The site on tRNA-specific adenosine deaminase posed a problem of mixed chemistry. Proline- and glycine-rich loops offered little to pair with beyond nonpolar surface and backbone, while arginines and acidic side chains lay close by. A binder had to cover the first kind of surface while accommodating the charges of the second. All the structures and binding changes described here were predicted by computer, and none was measured at the bench.

Target sequence: MKLPSSVDRQFIQQALDEANLAAADGEVPVGAVVVRQGKVIATGRNAPIRLNDPSAHAEILALRAAGMALANYRLDDCTLYVTLEPCPMCMAAISHARIARVVFAAPDPRAGACGGAIDLNRAPWHHHSVVVDTGPCEQEAAELLRHFFQEKR

Starting binder: MTEVEKLQLQLKTLYQIRSAVHRVIFDAREDELDAIDAQEEREGGGKKAKKKAKKKIKAVYAKFDEIYKAHGAVFNKKEDELMEKIDALQ

In silico complex, binder last:
Amino acid sequence: MKLPSSVDRQFIQQALDEANLAAADGEVPVGAVVVRQGKVIATGRNAPIRLNDPSAHAEILALRAAGMALANYRLDDCTLYVTLEPCPMCMAAISHARIARVVFAAPDPRAGACGGAIDLNRAPWHHHSVVVDTGPCEQEAAELLRHFFQEKR
Amino acid sequence: MTEVEKLQLQLKTLYQIRSAVHRVIFDAREDELDAIDAQEEREGGGKKAKKKAKKKIKAVYAKFDEIYKAHGAVFNKKEDELMEKIDALQ
């Protein structure tokens, strides 16, 4: 199903749980889960500081874990739920993984690649095979990020 | 199109609208914060200028927290109504 449903709230909430763990680690609080056939098969949370890895975004870590769980780098039947709009790096990785659907809670007007700062899903050199939706829990996800950045500012 | 699908499309539209409004609020807040940062720089960036900027930044966040809250309350009510209708039909 490519339409929003109440099930999306369940999975975004699990992504928020990962975001809260990232905040507890002192990281920008972004969380992600990969779902296949109604089941979470992998999670990820932002960890560039902990891992000394500038690419260790929640989405990248969740995609890597999903690839290992399925023993396949192609994630064709998977939906990625993430608390913040994917940046250009993550959106490219999502496309390479052939994720069927991405659902994000909070938009990112400064760095988002799904209509925030740019829209890679509509770029001429990009496939339109990835369905991108905004979903539930925008306020919760945005509040978590707002508190984090307010404290760092 | 089924009644459930019709309601799900309404929910999708609601999320698109909420996301667009969120981006407007976000940009407005960030513009005010950027202006405070620019003013701090013009004042030399010393301890006095930083303390003044920090107070202004706190006020900006407090103001926009209320704007986000009001925005969220409007959309959360409609979201809940649509989800209840969808769940009742499934």

The 90-residue binder met the target with two helices, the first running across the loops and the second reaching mainly the target's helices. Each trial altered the incumbent, the best design up to that point, and was compared with it.

Trial 1 made H22Q in the binder's first helix, where the histidine packed against target P107 and E138. Computed binding went down sharply. The variant could not be placed on the target with confidence, so its contacts are unknown, though a flexible amide may be a poor substitute for a flat ring against proline.

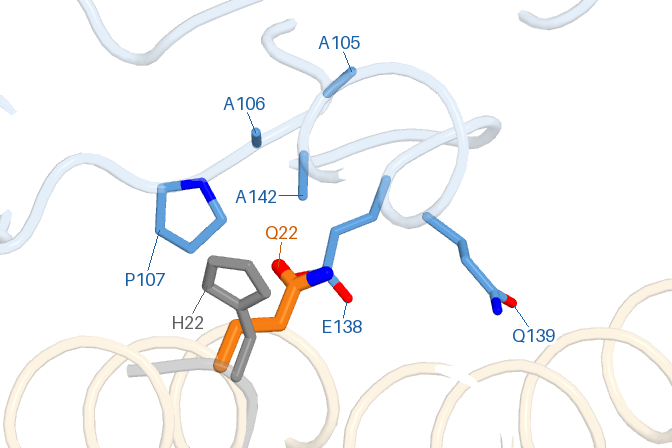
H22Q, laid onto the earlier design's pose near target P107 and E138, with the old side chain gray, the new one orange and target residues blue. Throughout, dashed lines are the polar contacts of just the one model drawn; the text goes by what most predictions agree on, which may be fewer bonds.

Trial 2, S19F, replaced a first-helix serine that touched only target T134. Computed binding went up, and this became the incumbent. The phenylalanine kept T134 and reached target E85, F104, P107 and G115. It probably filled a hollow that serine had left open, outweighing some packing lost farther along the helix.

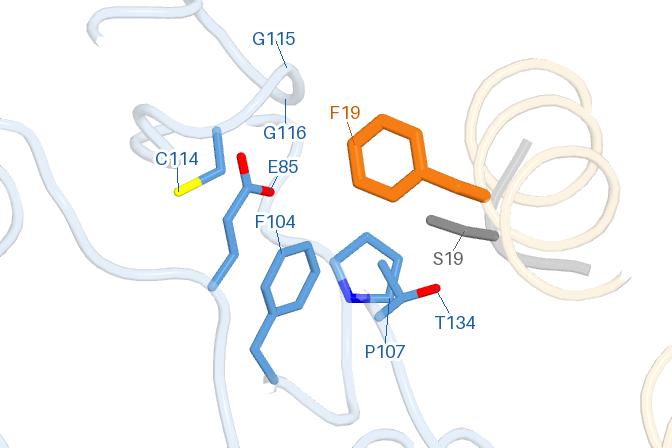
S19F among target E85, F104, P107, G115 and T134.

Trial 3 combined Y61F, H71R and K78L in the second helix. Y61 had packed against and hydrogen-bonded to target R153, H71 grazed target E138, and K78 had no stable partner. Computed binding rose, and all three edits were carried forward. R71 formed a salt bridge with E138, F61 only brushed R153, and L78 stayed clear of the target. The new charge pair is a plausible explanation, but the trial did not separate the edits.

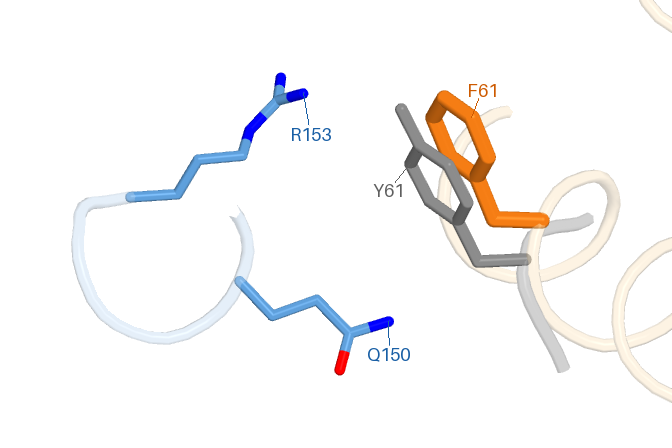
Y61F beside target Q150 and R153.

In trial 4, F19W changed the ring lying against target E85, F104, P107, G115 and T134. The result was a large drop in computed binding. Tryptophan reached target C114 but left E85, and binder H22 came off target P109. The bulkier ring may have fitted the hollow only by disturbing its neighbours.

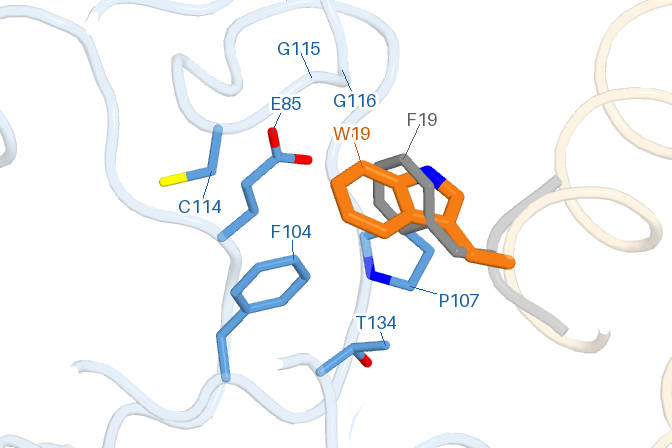
F19W with target E85, F104, P107, C114 and G115.

Trial 5 reversed a first-helix charge with R29E, at an arginine that sat close to target R110. Computed binding went up, making this the incumbent. E29 formed a salt bridge with target R146, so a likely repulsion had become an attraction. Nearby, binder D37 paired with target R153, I57 packed against that same arginine, and F61 met target Q150.

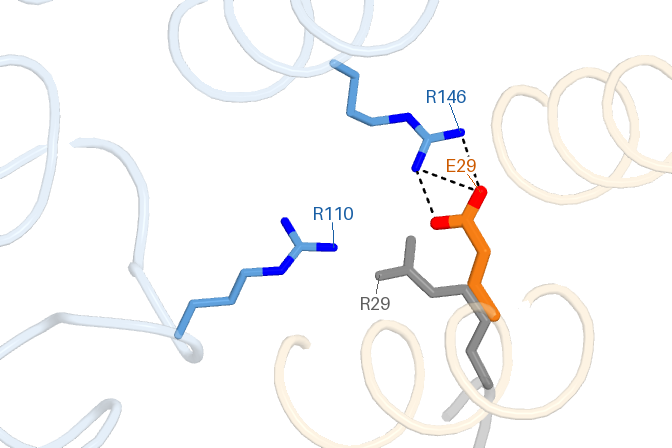
R29E near target R110 and R146.

Trial 6, E79D, shortened a second-helix acid that was salt-bridged to target R9. Computed binding went down. Aspartate still made the bridge, so the contacts do not explain the loss, although a shorter side chain might pair less comfortably.

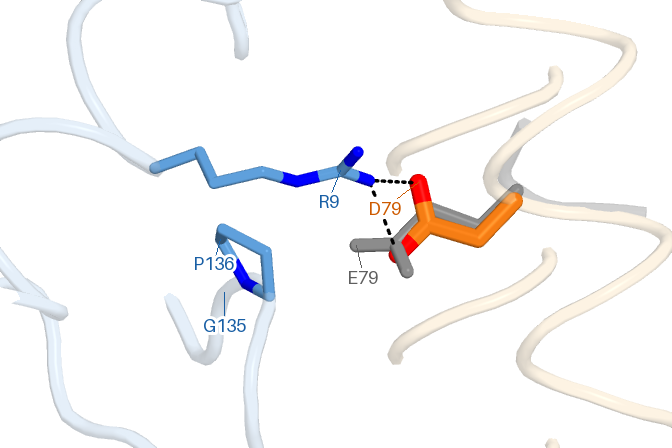
E79D near target R9, G135 and P136.

Trial 7 brought together K12I, F19E and I57M. K12 had packed on target P4 and paired with target D133, F19 occupied the hollow, and I57 rested against target R153. Computed binding fell steeply. I12 kept P4 without the salt bridge, M57 scarcely reached R153, and E19 held on to P107 while approaching the like charge of target E85. An acid in that largely nonpolar hollow looks costly, though any of the edits could have contributed.

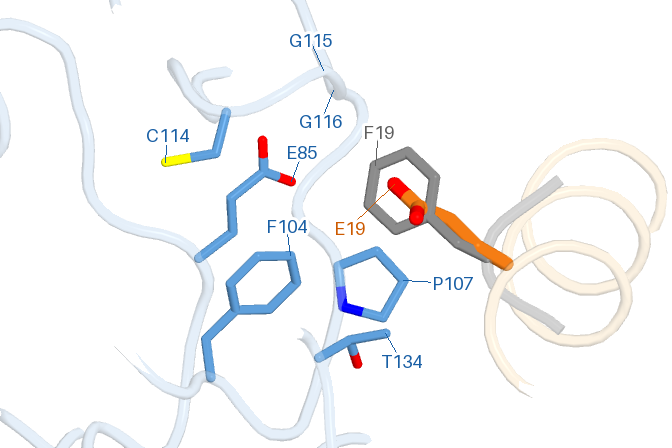
F19E among target E85, F104 and P107.

Trial 8 tested F26Q, where the first-helix phenylalanine lay across target P109 and R110. Here computed binding went down by a wide margin. Glutamine retained only P109, and binder H22 lost its own contact with that proline. The broad aromatic face probably covered this loop in a way a slender polar chain could not.

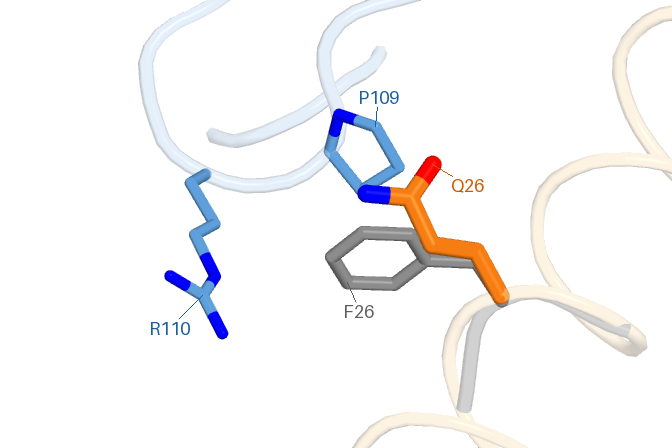
F26Q against target P109 and R110.

Trial 9 made K12I alone, replacing the lysine that touched target P4 and bridged to target D133. Computed binding declined. Isoleucine found no lasting contact, and binder Y15 slipped off P4. Lysine seems to have served twice over, its carbon chain covering the proline and its charged tip meeting the aspartate.

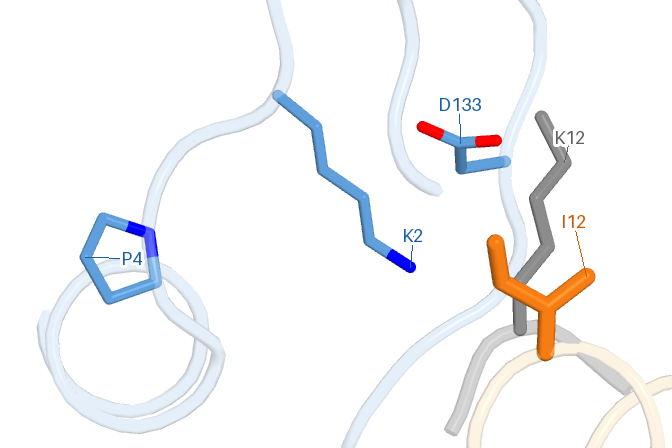
K12I near target P4 and D133.

Trial 10 was E30K, a charge reversal at a first-helix glutamate paired with target R110. Computed binding stayed about level, and the incumbent was kept. Lysine made no persistent contact with the target. The original bridge evidently added little, perhaps because it was exposed to water and the replacement could turn away.

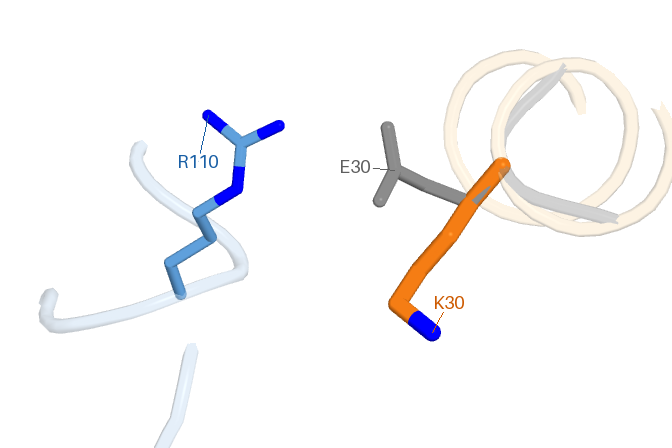
E30K beside target R110.

In trial 11, N76D altered a second-helix asparagine that hydrogen-bonded to target Q139. This sent computed binding down. Aspartate barely met Q139, binder E79 lost its bridge to target R9, and binder R18 gave up hydrogen bonds to target T134 and G135 while pairing with E138. Asparagine's ability to donate a hydrogen bond, which aspartate lacks, may have mattered.

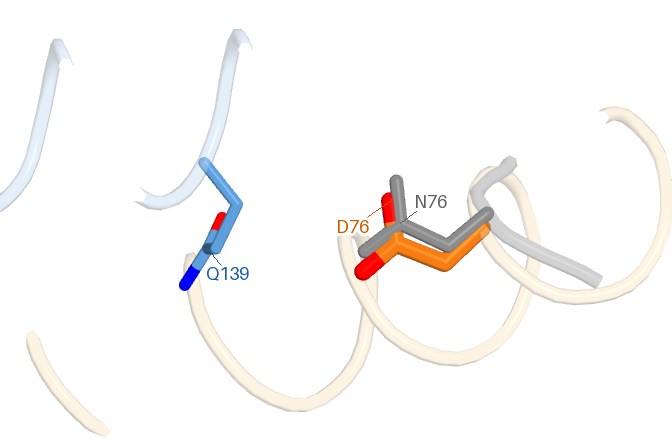
N76D beside target Q139.

Trial 12 tried N76T at the same partner of target Q139. Computed binding dropped far below the incumbent's. Threonine only skimmed Q139, and again binder E79 parted from target R9 and binder R18 lost its hydrogen bond to target T134. Since a hydroxyl can also donate, the reach and shape of the amide probably counted as well.

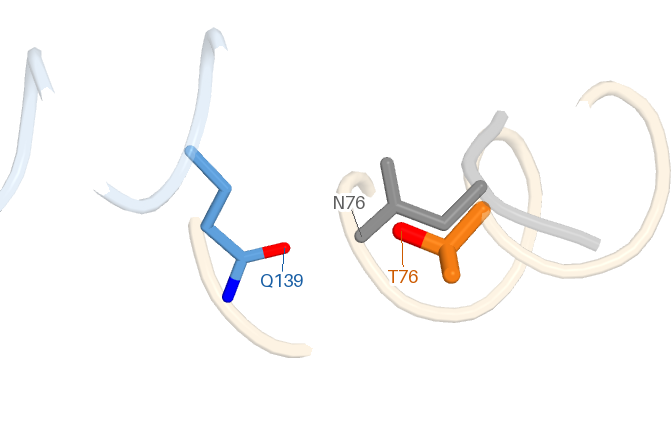
N76T beside target Q139.

Trial 13 combined F26R, F61Y and K69N. F26 had covered target P109 and R110, F61 packed on target Q150 and R153 with a backbone hydrogen bond to R146, and K69 lightly touched target Q139 and E143. Computed binding went down heavily. Y61 kept the packing and N69 gained a hydrogen bond to Q139, but R26 contacted only P109, from which binder H22 and R23 withdrew. The resemblance to F26Q makes position 26 a suspect, without isolating it.

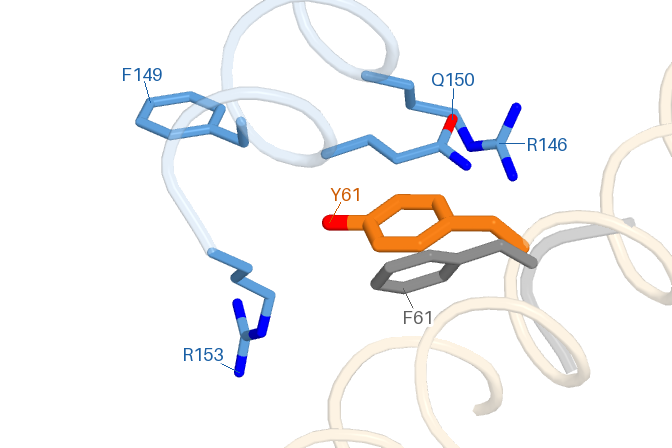
F61Y among target R146, F149, Q150 and R153.

Trial 14 made L9Q, E29D and D87P. Binder L9 had packed on target L3, E29 paired with target R146, and D87 hydrogen-bonded to target S6. A large fall in computed binding followed. D29 preserved the bridge, but Q9 and P87 lost their partners, and contacts around target L3 and P4 rearranged. Lost nonpolar packing and a proline in a helix are both plausible costs, and their shares are unknown.

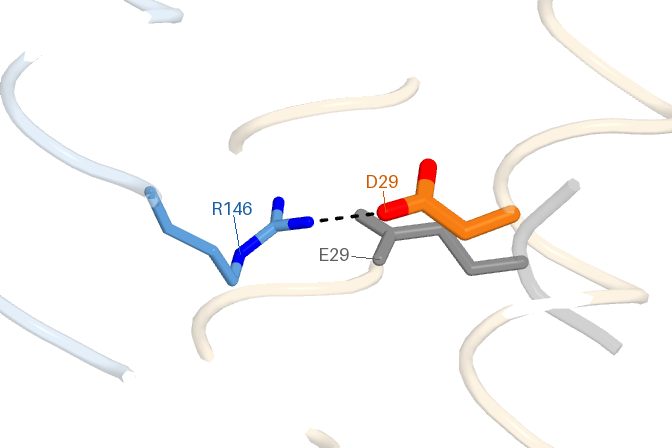
E29D beside target R146.

Trial 15 joined D37L, N76E and E79A, at residues that had paired with target R153, Q139 and R9, respectively. Computed binding went down markedly. L37 and A79 made no steady contacts, and E76 hardly touched Q139. Removing these polar links together probably weakened widely separated parts of the interface, but no single edit can be blamed.

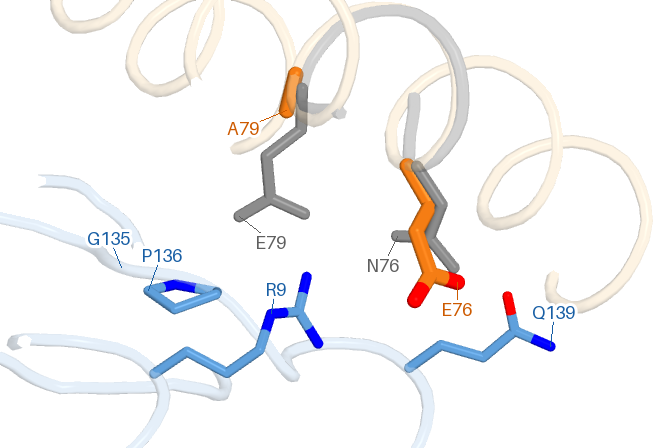
E79A and N76E near target R9, P136 and Q139.

Trial 16, R71Y, replaced the second-helix arginine bridged to target E138. Computed binding was much lower. Tyrosine hydrogen-bonded to E138, and binder R18 and H22 also made polar contacts with it, apparently without making up the difference. This suggests that a positive charge at 71 suited the glutamate better than a neutral donor.

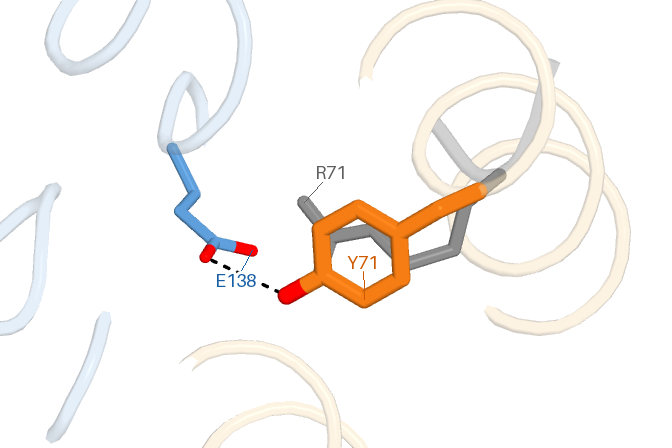
R71Y beside target E138.

Trial 17 returned to F19W, now with E29 present and the phenylalanine packed against target E85, F104, P107 and G115. Computed binding again went down a long way. Tryptophan traded E85 for target G116, while binder E5, Q8 and K12 lost contacts with target L3 and P4. As before, the larger ring seems to have unsettled other parts of the helix.

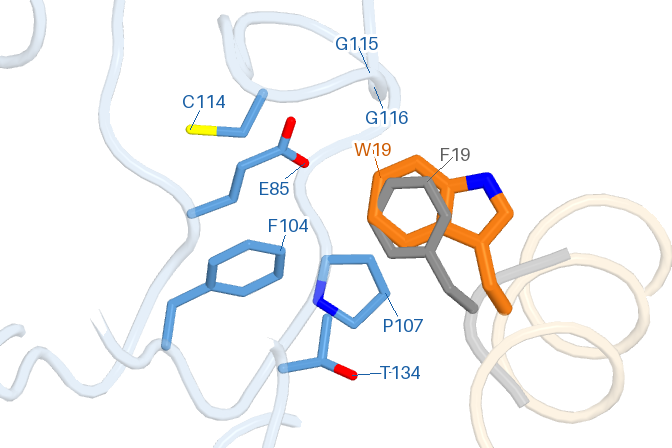
F19W with target E85, F104, P107, G115 and G116.

The best design overall came from trial 5 and carried S19F, R29E, Y61F, H71R and K78L. Its computed binding was far above that of the start, and its interface was predicted with confidence.

Final binder: MTEVEKLQLQLKTLYQIRFAVHRVIFDAEEDELDAIDAQEEREGGGKKAKKKAKKKIKAVFAKFDEIYKARGAVFNKLEDELMEKIDALQ

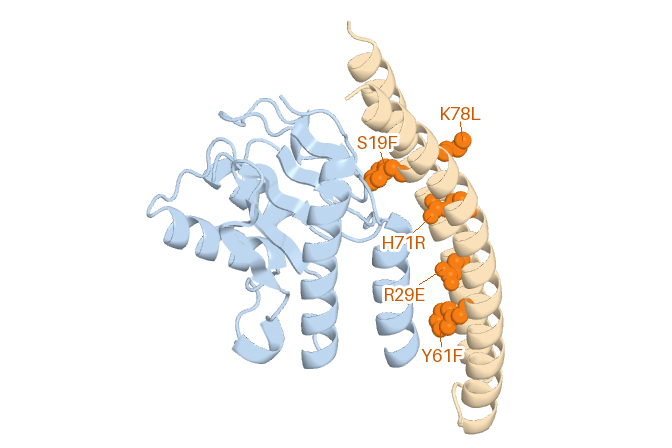
The final complex, with the target pale blue, the binder pale orange and the side chains that differ from the start as orange spheres.

The predictions favor a binder that covers the target's proline-rich loop with rings of suitable size: phenylalanine at 19 in the hollow beside target F104 and P107, histidine at 22, and phenylalanine at 26 across target P109 and R110. Around these they favor matched charges, with lysine at 12 for target D133, glutamate at 29 for R146, arginine at 71 for E138 and glutamate at 79 for R9, plus asparagine at 76 for Q139. The charge at binder position 30 appeared to matter little, and the separate value of F61 and L78 was not established. The predictions argue against serine or tryptophan at 19, and probably an acid there too, as well as glutamine at 22 or 26, arginine at 29 among the target's own arginines, and even modest changes of length or polar chemistry at 76 and 79.